The surface considered here sets a mixed chemical problem. Apolar side chains (Val26, Pro27, Phe31, Val85, Ile86, Ile89) lie among charged ones (Asp24, Arg34, Arg83, Arg87, Arg88), and one edge is a strand whose backbone can also hydrogen-bond. A binder must cover the greasy patches without burying charge unpaired. The target is an Rv3235 family protein from Arcanobacterium phocae, possibly a single domain of it, and the binder is a nanobody. Nobody has measured how tightly any of these designs bind; structures and outcomes alike were computed.

Target sequence: MKAQQPIDFDDDDRFALDRPLPADIVPATTFSARIVGQAIEVLHGHRPVRQLQSWLASGVYRALVSRAGLNQRLHGPAPQTSRPVIRRIHVNHPRRRIAEVSVVVHDGFRIRAVALRLEIHRNHWIVTALEIA

Starting nanobody: EVQLQASGGGLVQAGGSLRLSCAASRSIPNILSMGWYRQAPGKQRELVASIFSFGLLIYPDSVKGRFAISRDNAENTVYLQMNSLKPEDTAVYYCNTATQPMRAFWGQGTQVTVSS

The predicted pose of the binder on its target:
Amino acid sequence: MKAQQPIDFDDDDRFALDRPLPADIVPATTFSARIVGQAIEVLHGHRPVRQLQSWLASGVYRALVSRAGLNQRLHGPAPQTSRPVIRRIHVNHPRRRIAEVSVVVHDGFRIRAVALRLEIHRNHWIVTALEIA
Amino acid sequence: EVQLQASGGGLVQAGGSLRLSCAASRSIPNILSMGWYRQAPGKQRELVASIFSFGLLIYPDSVKGRFAISRDNAENTVYLQMNSLKPEDTAVYYCNTATQPMRAFWGQGTQVTVSS
Repeated sequence: MKAQQPIDFDDDDRFALDRPLPADIVPATTFSARIVGQAIEVLHGHRPVRQLQSWLASGVYRALVSRAGLNQRLHGPAPQTSRPVIRRIHVNHPRRRIAEVSVVVHDGFRIRAVALRLEIHRNHWIVTALEIA
Repeated sequence: EVQLQASGGGLVQAGGSLRLSCAASRSIPNILSMGWYRQAPGKQRELVASIFSFGLLIYPDSVKGRFAISRDNAENTVYLQMNSLKPEDTAVYYCNTATQPMRAFWGQGTQVTVSS
């Protein structure tokens, strides 16, 4: 099979993701810890999902809105007895401006695995994929 | 204007130790994390150690058991104790402080050179 991408006169787009990180970038580990903690709170009904909107790609945001709504209908808000506790974070950079992150978090009830993809947009991280098991 | 001052680098033989320190020029409110990163020529900047305000410590496997991050809570100072140094630890080491409003402060680098 020879399914090739067409040769693109704008090759810089394919390599733009290896440009240096912005000088004042928040580390991917720190950004991920905050986003995962807040996303768990959203799923539990303890945080308005709109507070995450500026950090999530639109598809990720809509998926989180939908999942939080379903959780609310099925279980109502979770008891507010503990905050999520991040247990582990691992970050891999397939490109400088792309991070693939795995997080182990205790959500107050059970251990959850979370996977994130982060990309730099307008000098800050944006979550372009989010999977919460 | 907050500035982070990293110091303690230098030349050391393999198997040796160094202690890096990073002090803020003034208090930084709402700190979420502090950490150390390094960059060798031709390589990406990589995490070396991070400490979160809620107590989590993160070390990559390459330094786990050899390096220890610590923090002086009364001062906005973070330390990196580096033991059993190897030539592959040679890099410029940068410190970082990140806050709950998504802001980060990066220090000037300090050179660590480990000779064989």

Residues were numbered sequentially along each chain shown. In the starting model, CDR2 laid Phe52, Phe54, Leu56 and Ile58 along the target's Ile86 and Ile89, CDR1 met Thr30, and CDR3 reached Val26, Pro27, Phe31 and Arg34. Each trial below was compared with the incumbent, the best design up to that point.

Trial 1 combined three CDR2 swaps, F52N, F54N and L56Q. Phe52 had packed against target Thr30, Ala33 and Ile89, Phe54 against Ile86, and Leu56 against Ile86 and Ile89. Predicted binding was improved, and the triple variant became the incumbent. Gln56 now packed on Val85 and Ile86 and its side chain hydrogen-bonded to the backbone of Ile86; Asn54 only grazed Arg83, and Asn52 held no lasting contact. In the framework, Tyr37 gained a hydrogen bond to Thr29 and Gln44 one to the backbone of His93. Polar side chains possibly suited this charged, strand-edged area better, but the swaps came together and none can be credited alone.

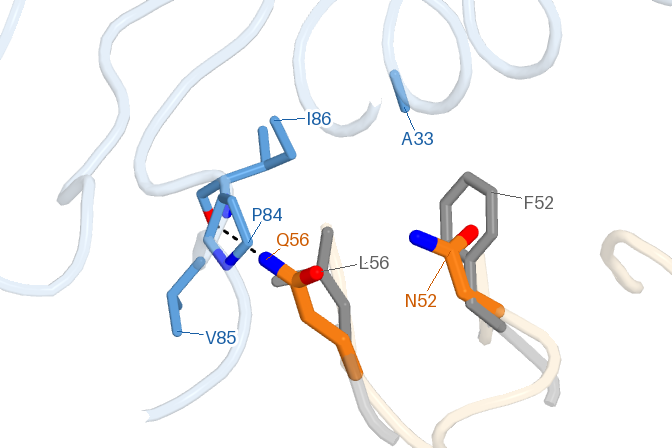
Trial 1, showing L56Q and F52N near target residues Ala33, Pro84, Val85 and Ile86, with the old side chains gray, the new ones orange and the target blue. In every panel, a dashed line is a polar contact in that particular model; some don't hold up in repeat predictions, and the text doesn't count them.

Trial 2 was Q56M in CDR2, replacing the glutamine that packed on Val85 and Ile86 and hydrogen-bonded to the latter's backbone. Predicted binding was greatly reduced, so the incumbent stood. No reliable placement emerged for Met56. A likely reason is that methionine, though similar in length, cannot replace the amide's hydrogen bond.

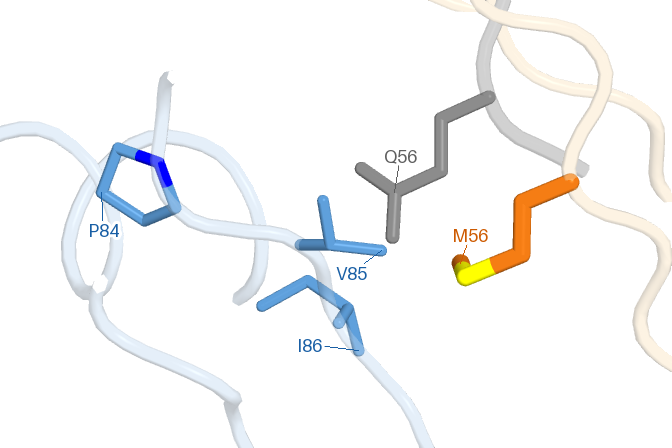
Trial 2, showing Q56M near target residues Pro84, Val85 and Ile86.

Trial 3 moved to CDR1 with L32Y; Leu32 had packed on Arg34 of the target. Predicted binding was essentially unchanged, and the swap was not kept. Tyr32 still covered Arg34 and added Thr30, but hydrogen bonds made by Ser33 and Gln56 disappeared from the model, which may have offset the gain.

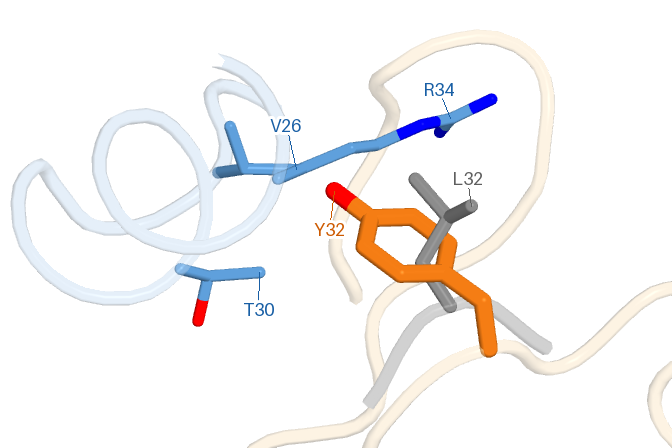
Trial 3, showing L32Y near target residues Val26, Thr30 and Arg34.

Trial 4 joined N54F and Q56D in CDR2 with M102L in CDR3. Asn54 had scarcely met Arg83, Gln56 had its contacts with Val85 and Ile86, and Met102 had packed on Val26, Phe31, Arg34 and Trp55. Predicted binding fell steeply, and the incumbent stayed. The variant's interface could not be placed with confidence, so its contacts explain nothing, and the blame cannot be divided among the three swaps.

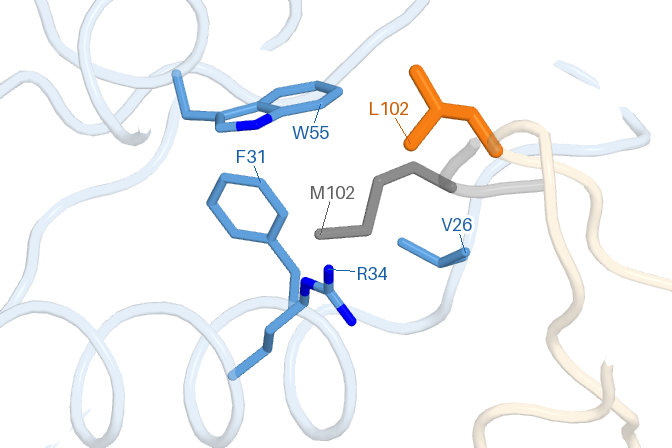
Trial 4, showing M102L near target residues Val26, Phe31, Arg34 and Trp55, with the variant laid onto the earlier design's pose.

Trial 5 was A104F in CDR3. Ala104 had packed on Val26 and shared a backbone-to-backbone hydrogen bond with Asp24. Predicted binding was much reduced, and the swap was dropped. The new side chain had no dependable position; a bulky ring probably did not fit where a methyl group had sat.

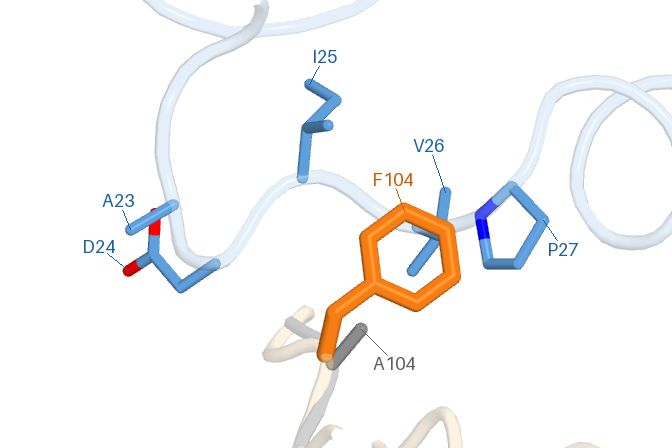
Trial 5, showing A104F near target residues Ala23, Asp24, Ile25, Val26 and Pro27, with the variant laid onto the earlier design's pose.

Trial 6 was R103I, next door in CDR3, where Arg103 had packed on Asp24 and formed a salt bridge with it. Predicted binding was about the same, and the incumbent was retained. Ile103 kept the packing but, being uncharged, lost the salt bridge, which suggests that this ion pair contributed little to the predicted outcome.

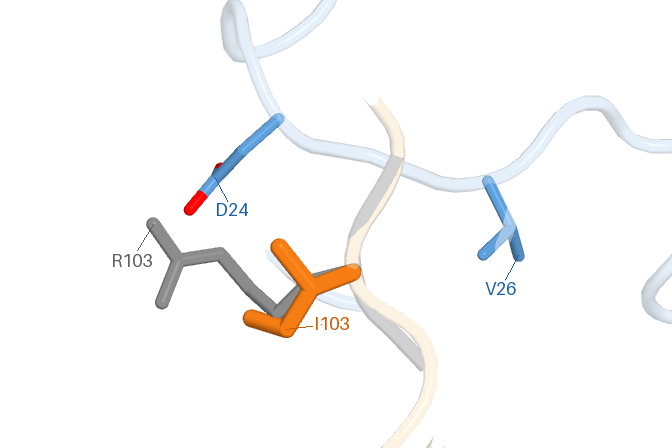
Trial 6, showing R103I near target residues Asp24 and Val26.

Trial 7 changed three CDR3 positions at once: N96M, A98K and M102W. Asn96 had packed on Pro27, Ala98 on Val26, and Met102 on Val26, Phe31, Arg34 and Trp55. Predicted binding was again sharply reduced, leaving the incumbent in place. None of the new side chains could be located with confidence. All three were larger than those they replaced, so crowding is plausible, though no single swap can be singled out.

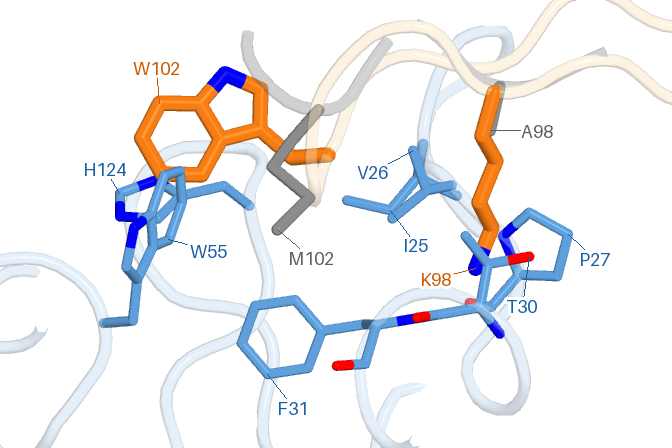
Trial 7, showing M102W and A98K near target residues Ile25, Val26, Pro27, Thr30, Phe31, Trp55 and His124, with the variant laid onto the earlier design's pose.

Trial 8 tested N96R alone, at the CDR3 position that had packed on Pro27. Predicted binding dropped by a wide margin, and the swap was rejected. The contacts of Arg96 were left unresolved. The longer side chain was perhaps too large for this spot.

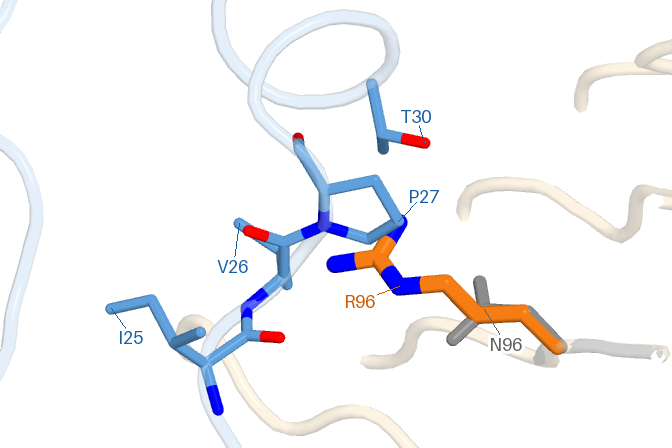
Trial 8, showing N96R near target residues Ile25, Val26, Pro27 and Thr30, with the variant laid onto the earlier design's pose.

Trial 9 was S33Q in CDR1, where Ser33 had hydrogen-bonded to Thr30. Predicted binding was improved, and S33Q joined the three CDR2 swaps in a new incumbent. Gln33 kept the hydrogen bond and also packed on Thr30, even as Gln56 lost its bond to the Ile86 backbone and Ala98 its contact with Val26. The longer amide probably helped by adding contact without giving up polarity.

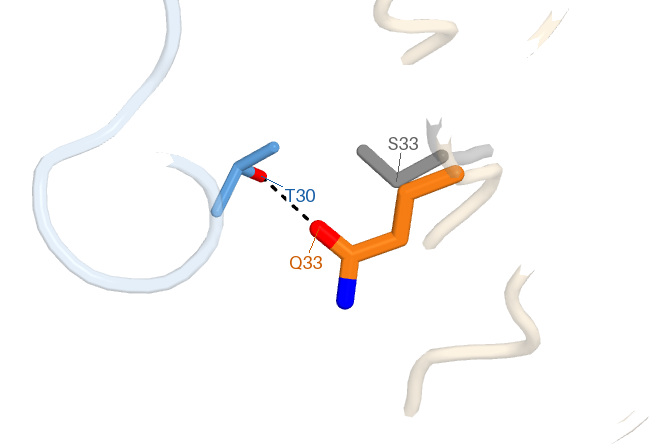
Trial 9, showing S33Q near target residue Thr30.

Trial 10 brought together Q33V in CDR1 with N54F and Q56T in CDR2. Gln33 had bonded to and packed on Thr30, Asn54 had packed on Arg83, and Gln56 had packed on Val85 and hydrogen-bonded to the backbone of Pro84. Predicted binding was greatly reduced, and the incumbent held. The new contacts could not be read. Two of the swaps exchanged an amide for an apolar group, a possible cause, but the trial does not separate them from Q56T.

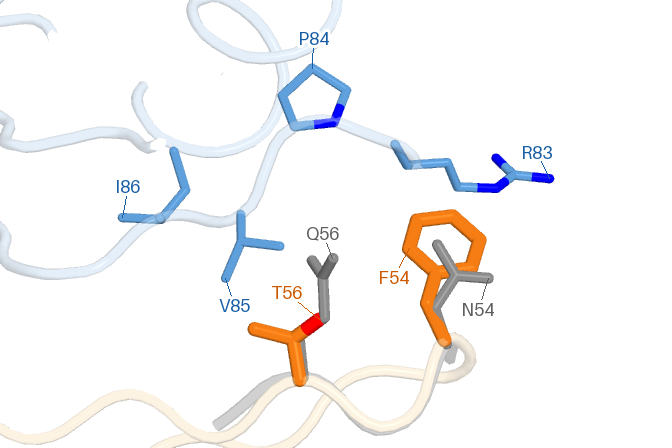
Trial 10, showing N54F and Q56T near target residues Arg83, Pro84, Val85 and Ile86, with the variant laid onto the earlier design's pose.

Trial 11 returned to CDR3 with N96H, again replacing the asparagine against Pro27. Predicted binding was far lower, and Asn96 was kept. The histidine was not placed reliably. It too is larger than asparagine, so limited space could account for both this result and that of N96R.

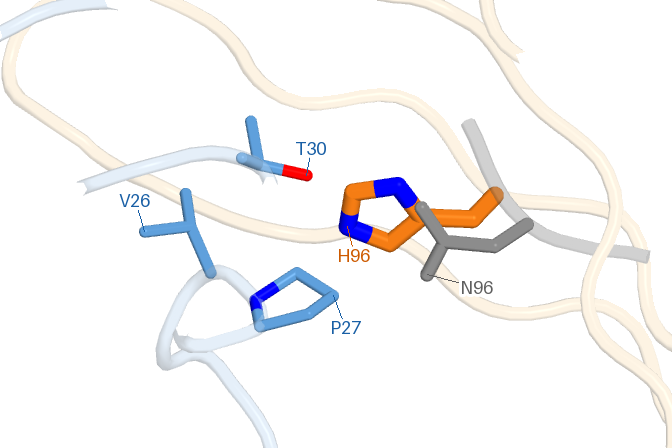
Trial 11, showing N96H near target residues Val26, Pro27 and Thr30.

Trial 12 was A104Y, at the small CDR3 residue that touched Val26 and paired backbone to backbone with Asp24. Predicted binding was severely reduced, and the incumbent remained. The nanobody was modelled in a different pose, with Tyr104 against His75, Ala78 and Pro79. As with phenylalanine, a large aromatic ring was probably too bulky for the original arrangement.

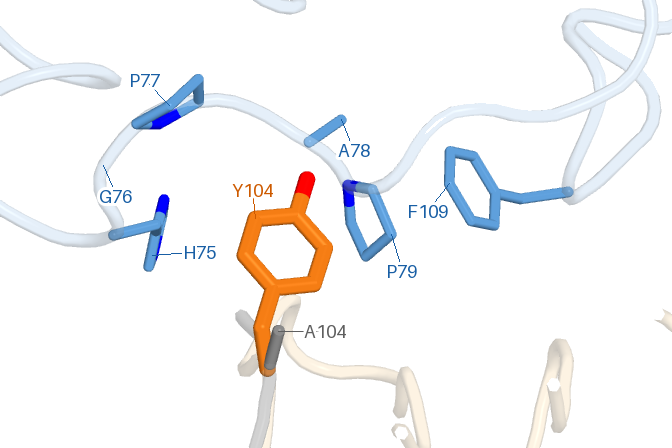
Trial 12, showing A104Y near target residues His75, Gly76, Pro77, Ala78, Pro79 and Phe109, with the old binder laid onto the new pose.

Trial 13 was L32Q in CDR1, where Leu32 had packed on Arg34. Predicted binding was reduced, and the leucine stayed. Gln32 made no lasting contact with the target, and Gln56 lost its packing on Val85. Polar glutamine may simply have been a poorer packing partner here than leucine or tyrosine.

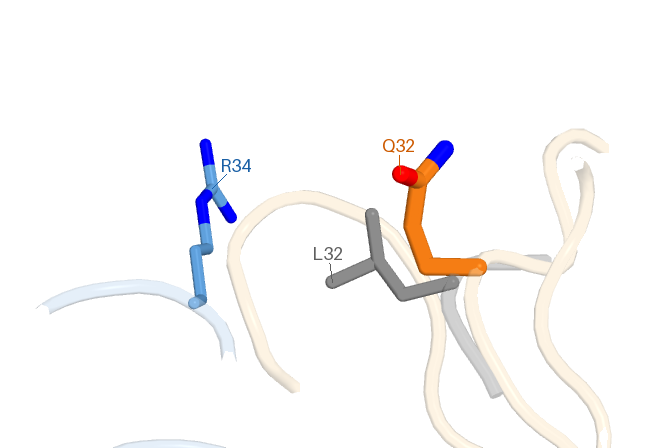
Trial 13, showing L32Q near target residue Arg34.

Trial 14 combined I58R in CDR2 with N96T and R103K in CDR3. Ile58 had packed on Ile86, Asn96 on Pro27, and Arg103 had packed on and formed a salt bridge with Asp24. Predicted binding was much reduced, and nothing was carried forward. The modelled interface was too uncertain to interpret. Placing a positive charge at 58, near Arg87 and Arg88, may have hurt, but the combination leaves this open.

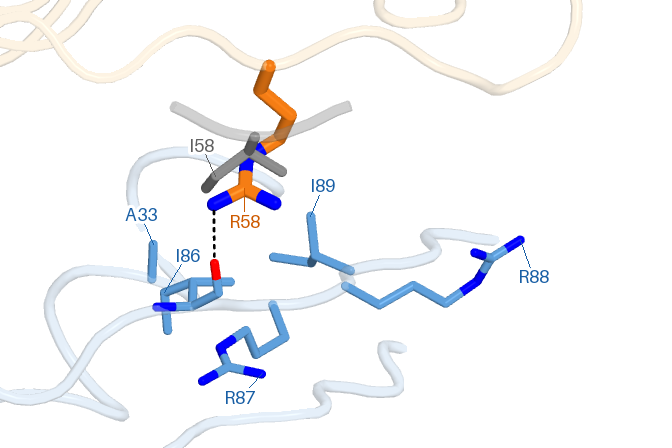
Trial 14, showing I58R near target residues Ala33, Ile86, Arg87, Arg88 and Ile89.

Trial 15 was Q56E, replacing the CDR2 glutamine that packed on Val85 and hydrogen-bonded to the backbone of Pro84. Predicted binding was practically unchanged, so the incumbent was kept. Glu56 still packed on Val85 but lost the hydrogen bond, and no salt bridge appeared in its place. The contacts alone do not show why the loss cost nothing.

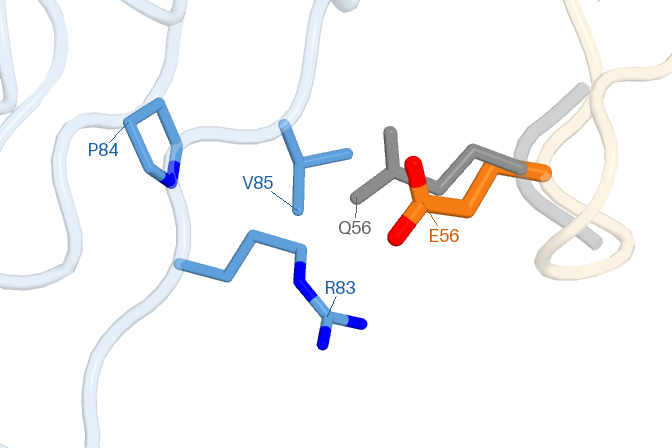
Trial 15, showing Q56E near target residues Arg83, Pro84 and Val85.

Trial 16 was Q56D, at the same residue with the same starting contacts. Predicted binding was improved, and Asp56 entered the incumbent. It packed on Val85 and formed a salt bridge with Arg83, an attraction between opposite charges that probably outweighed the lost hydrogen bond.

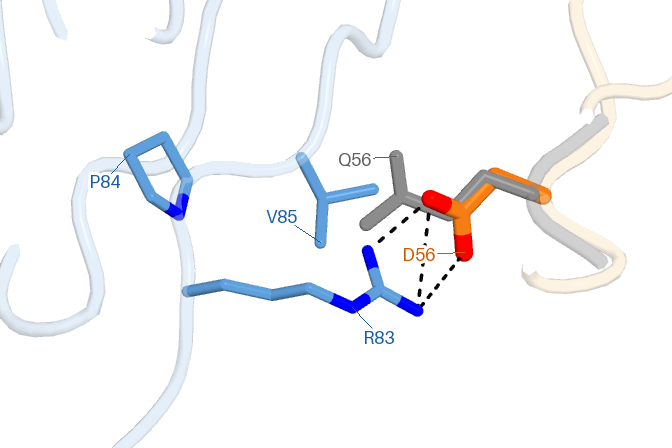
Trial 16, showing Q56D near target residues Arg83, Pro84 and Val85.

Trial 17 was D56L, removing the aspartate that packed on Val85 and paired with Arg83. Predicted binding was greatly reduced, and Asp56 stayed. Leu56 had no trustworthy placement. An apolar side chain cannot pair with the arginine, which likely explains much of the loss.

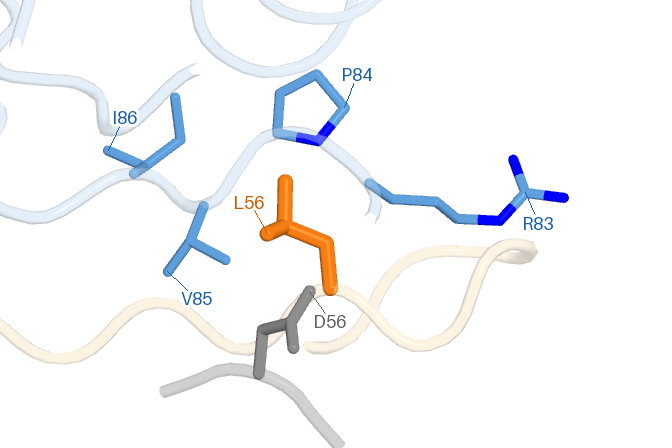
Trial 17, showing D56L near target residues Arg83, Pro84, Val85 and Ile86.

Trial 18 combined Q33L in CDR1 with I58K and Y59L in CDR2. Gln33 had bonded to and packed on Thr30, Ile58 had packed on Ile86 and Ile89, and Tyr59 had no steady contact. Predicted binding was far worse, and the incumbent survived. No clear set of new contacts emerged. Losing the amide at 33 and adding charge at 58 are both plausible causes, but they were not tested apart.

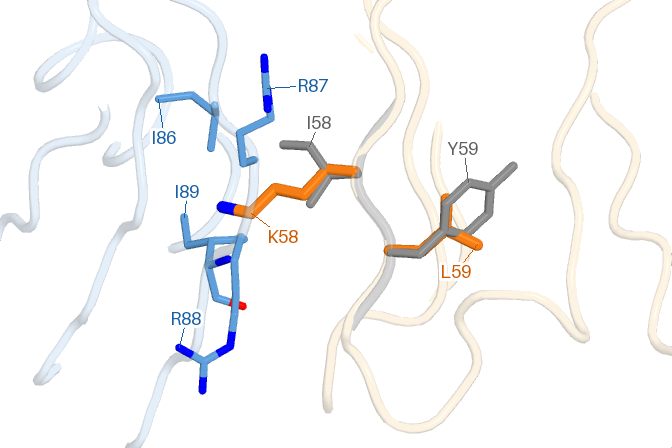
Trial 18, showing I58K and Y59L near target residues Ile86, Arg87, Arg88 and Ile89, with the variant laid onto the earlier design's pose.

The best design was therefore the one from trial 16, carrying S33Q, F52N, F54N and L56D relative to the start, with predicted binding much improved overall.

Final nanobody: EVQLQASGGGLVQAGGSLRLSCAASRSIPNILQMGWYRQAPGKQRELVASINSNGDLIYPDSVKGRFAISRDNAENTVYLQMNSLKPEDTAVYYCNTATQPMRAFWGQGTQVTVSS

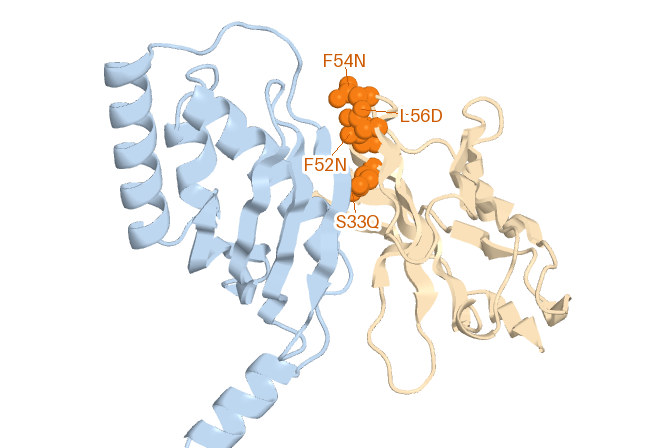
The whole final complex, with the target pale blue, the binder pale orange and the side chains that differ from the start shown as orange spheres.

Taken together, the predictions favored a binder that was polar or acidic around the target's Arg83 and apolar where it met Ile86, Ile89 and Val26. At binder position 56, a short acid was best, glutamine and glutamate were serviceable, and methionine and leucine were to be avoided. Position 33 favored a glutamine that could both bond to and pack on Thr30. Position 32 needed packing on Arg34, which leucine or tyrosine supplied and glutamine did not. In CDR3, position 104 called for a small residue beside Val26 and Asp24, not a large aromatic, and position 96 favored asparagine against Pro27 over arginine or histidine. Arg103 paired with Asp24, yet isoleucine did about as well.

Other lessons are less certain. Ile58 and Met102 supplied apolar contact in the final model, and swaps there failed only in combinations, as did phenylalanine at 54. The asparagines at 52 and 54 arrived together with the change at 56, so their separate value remains unknown.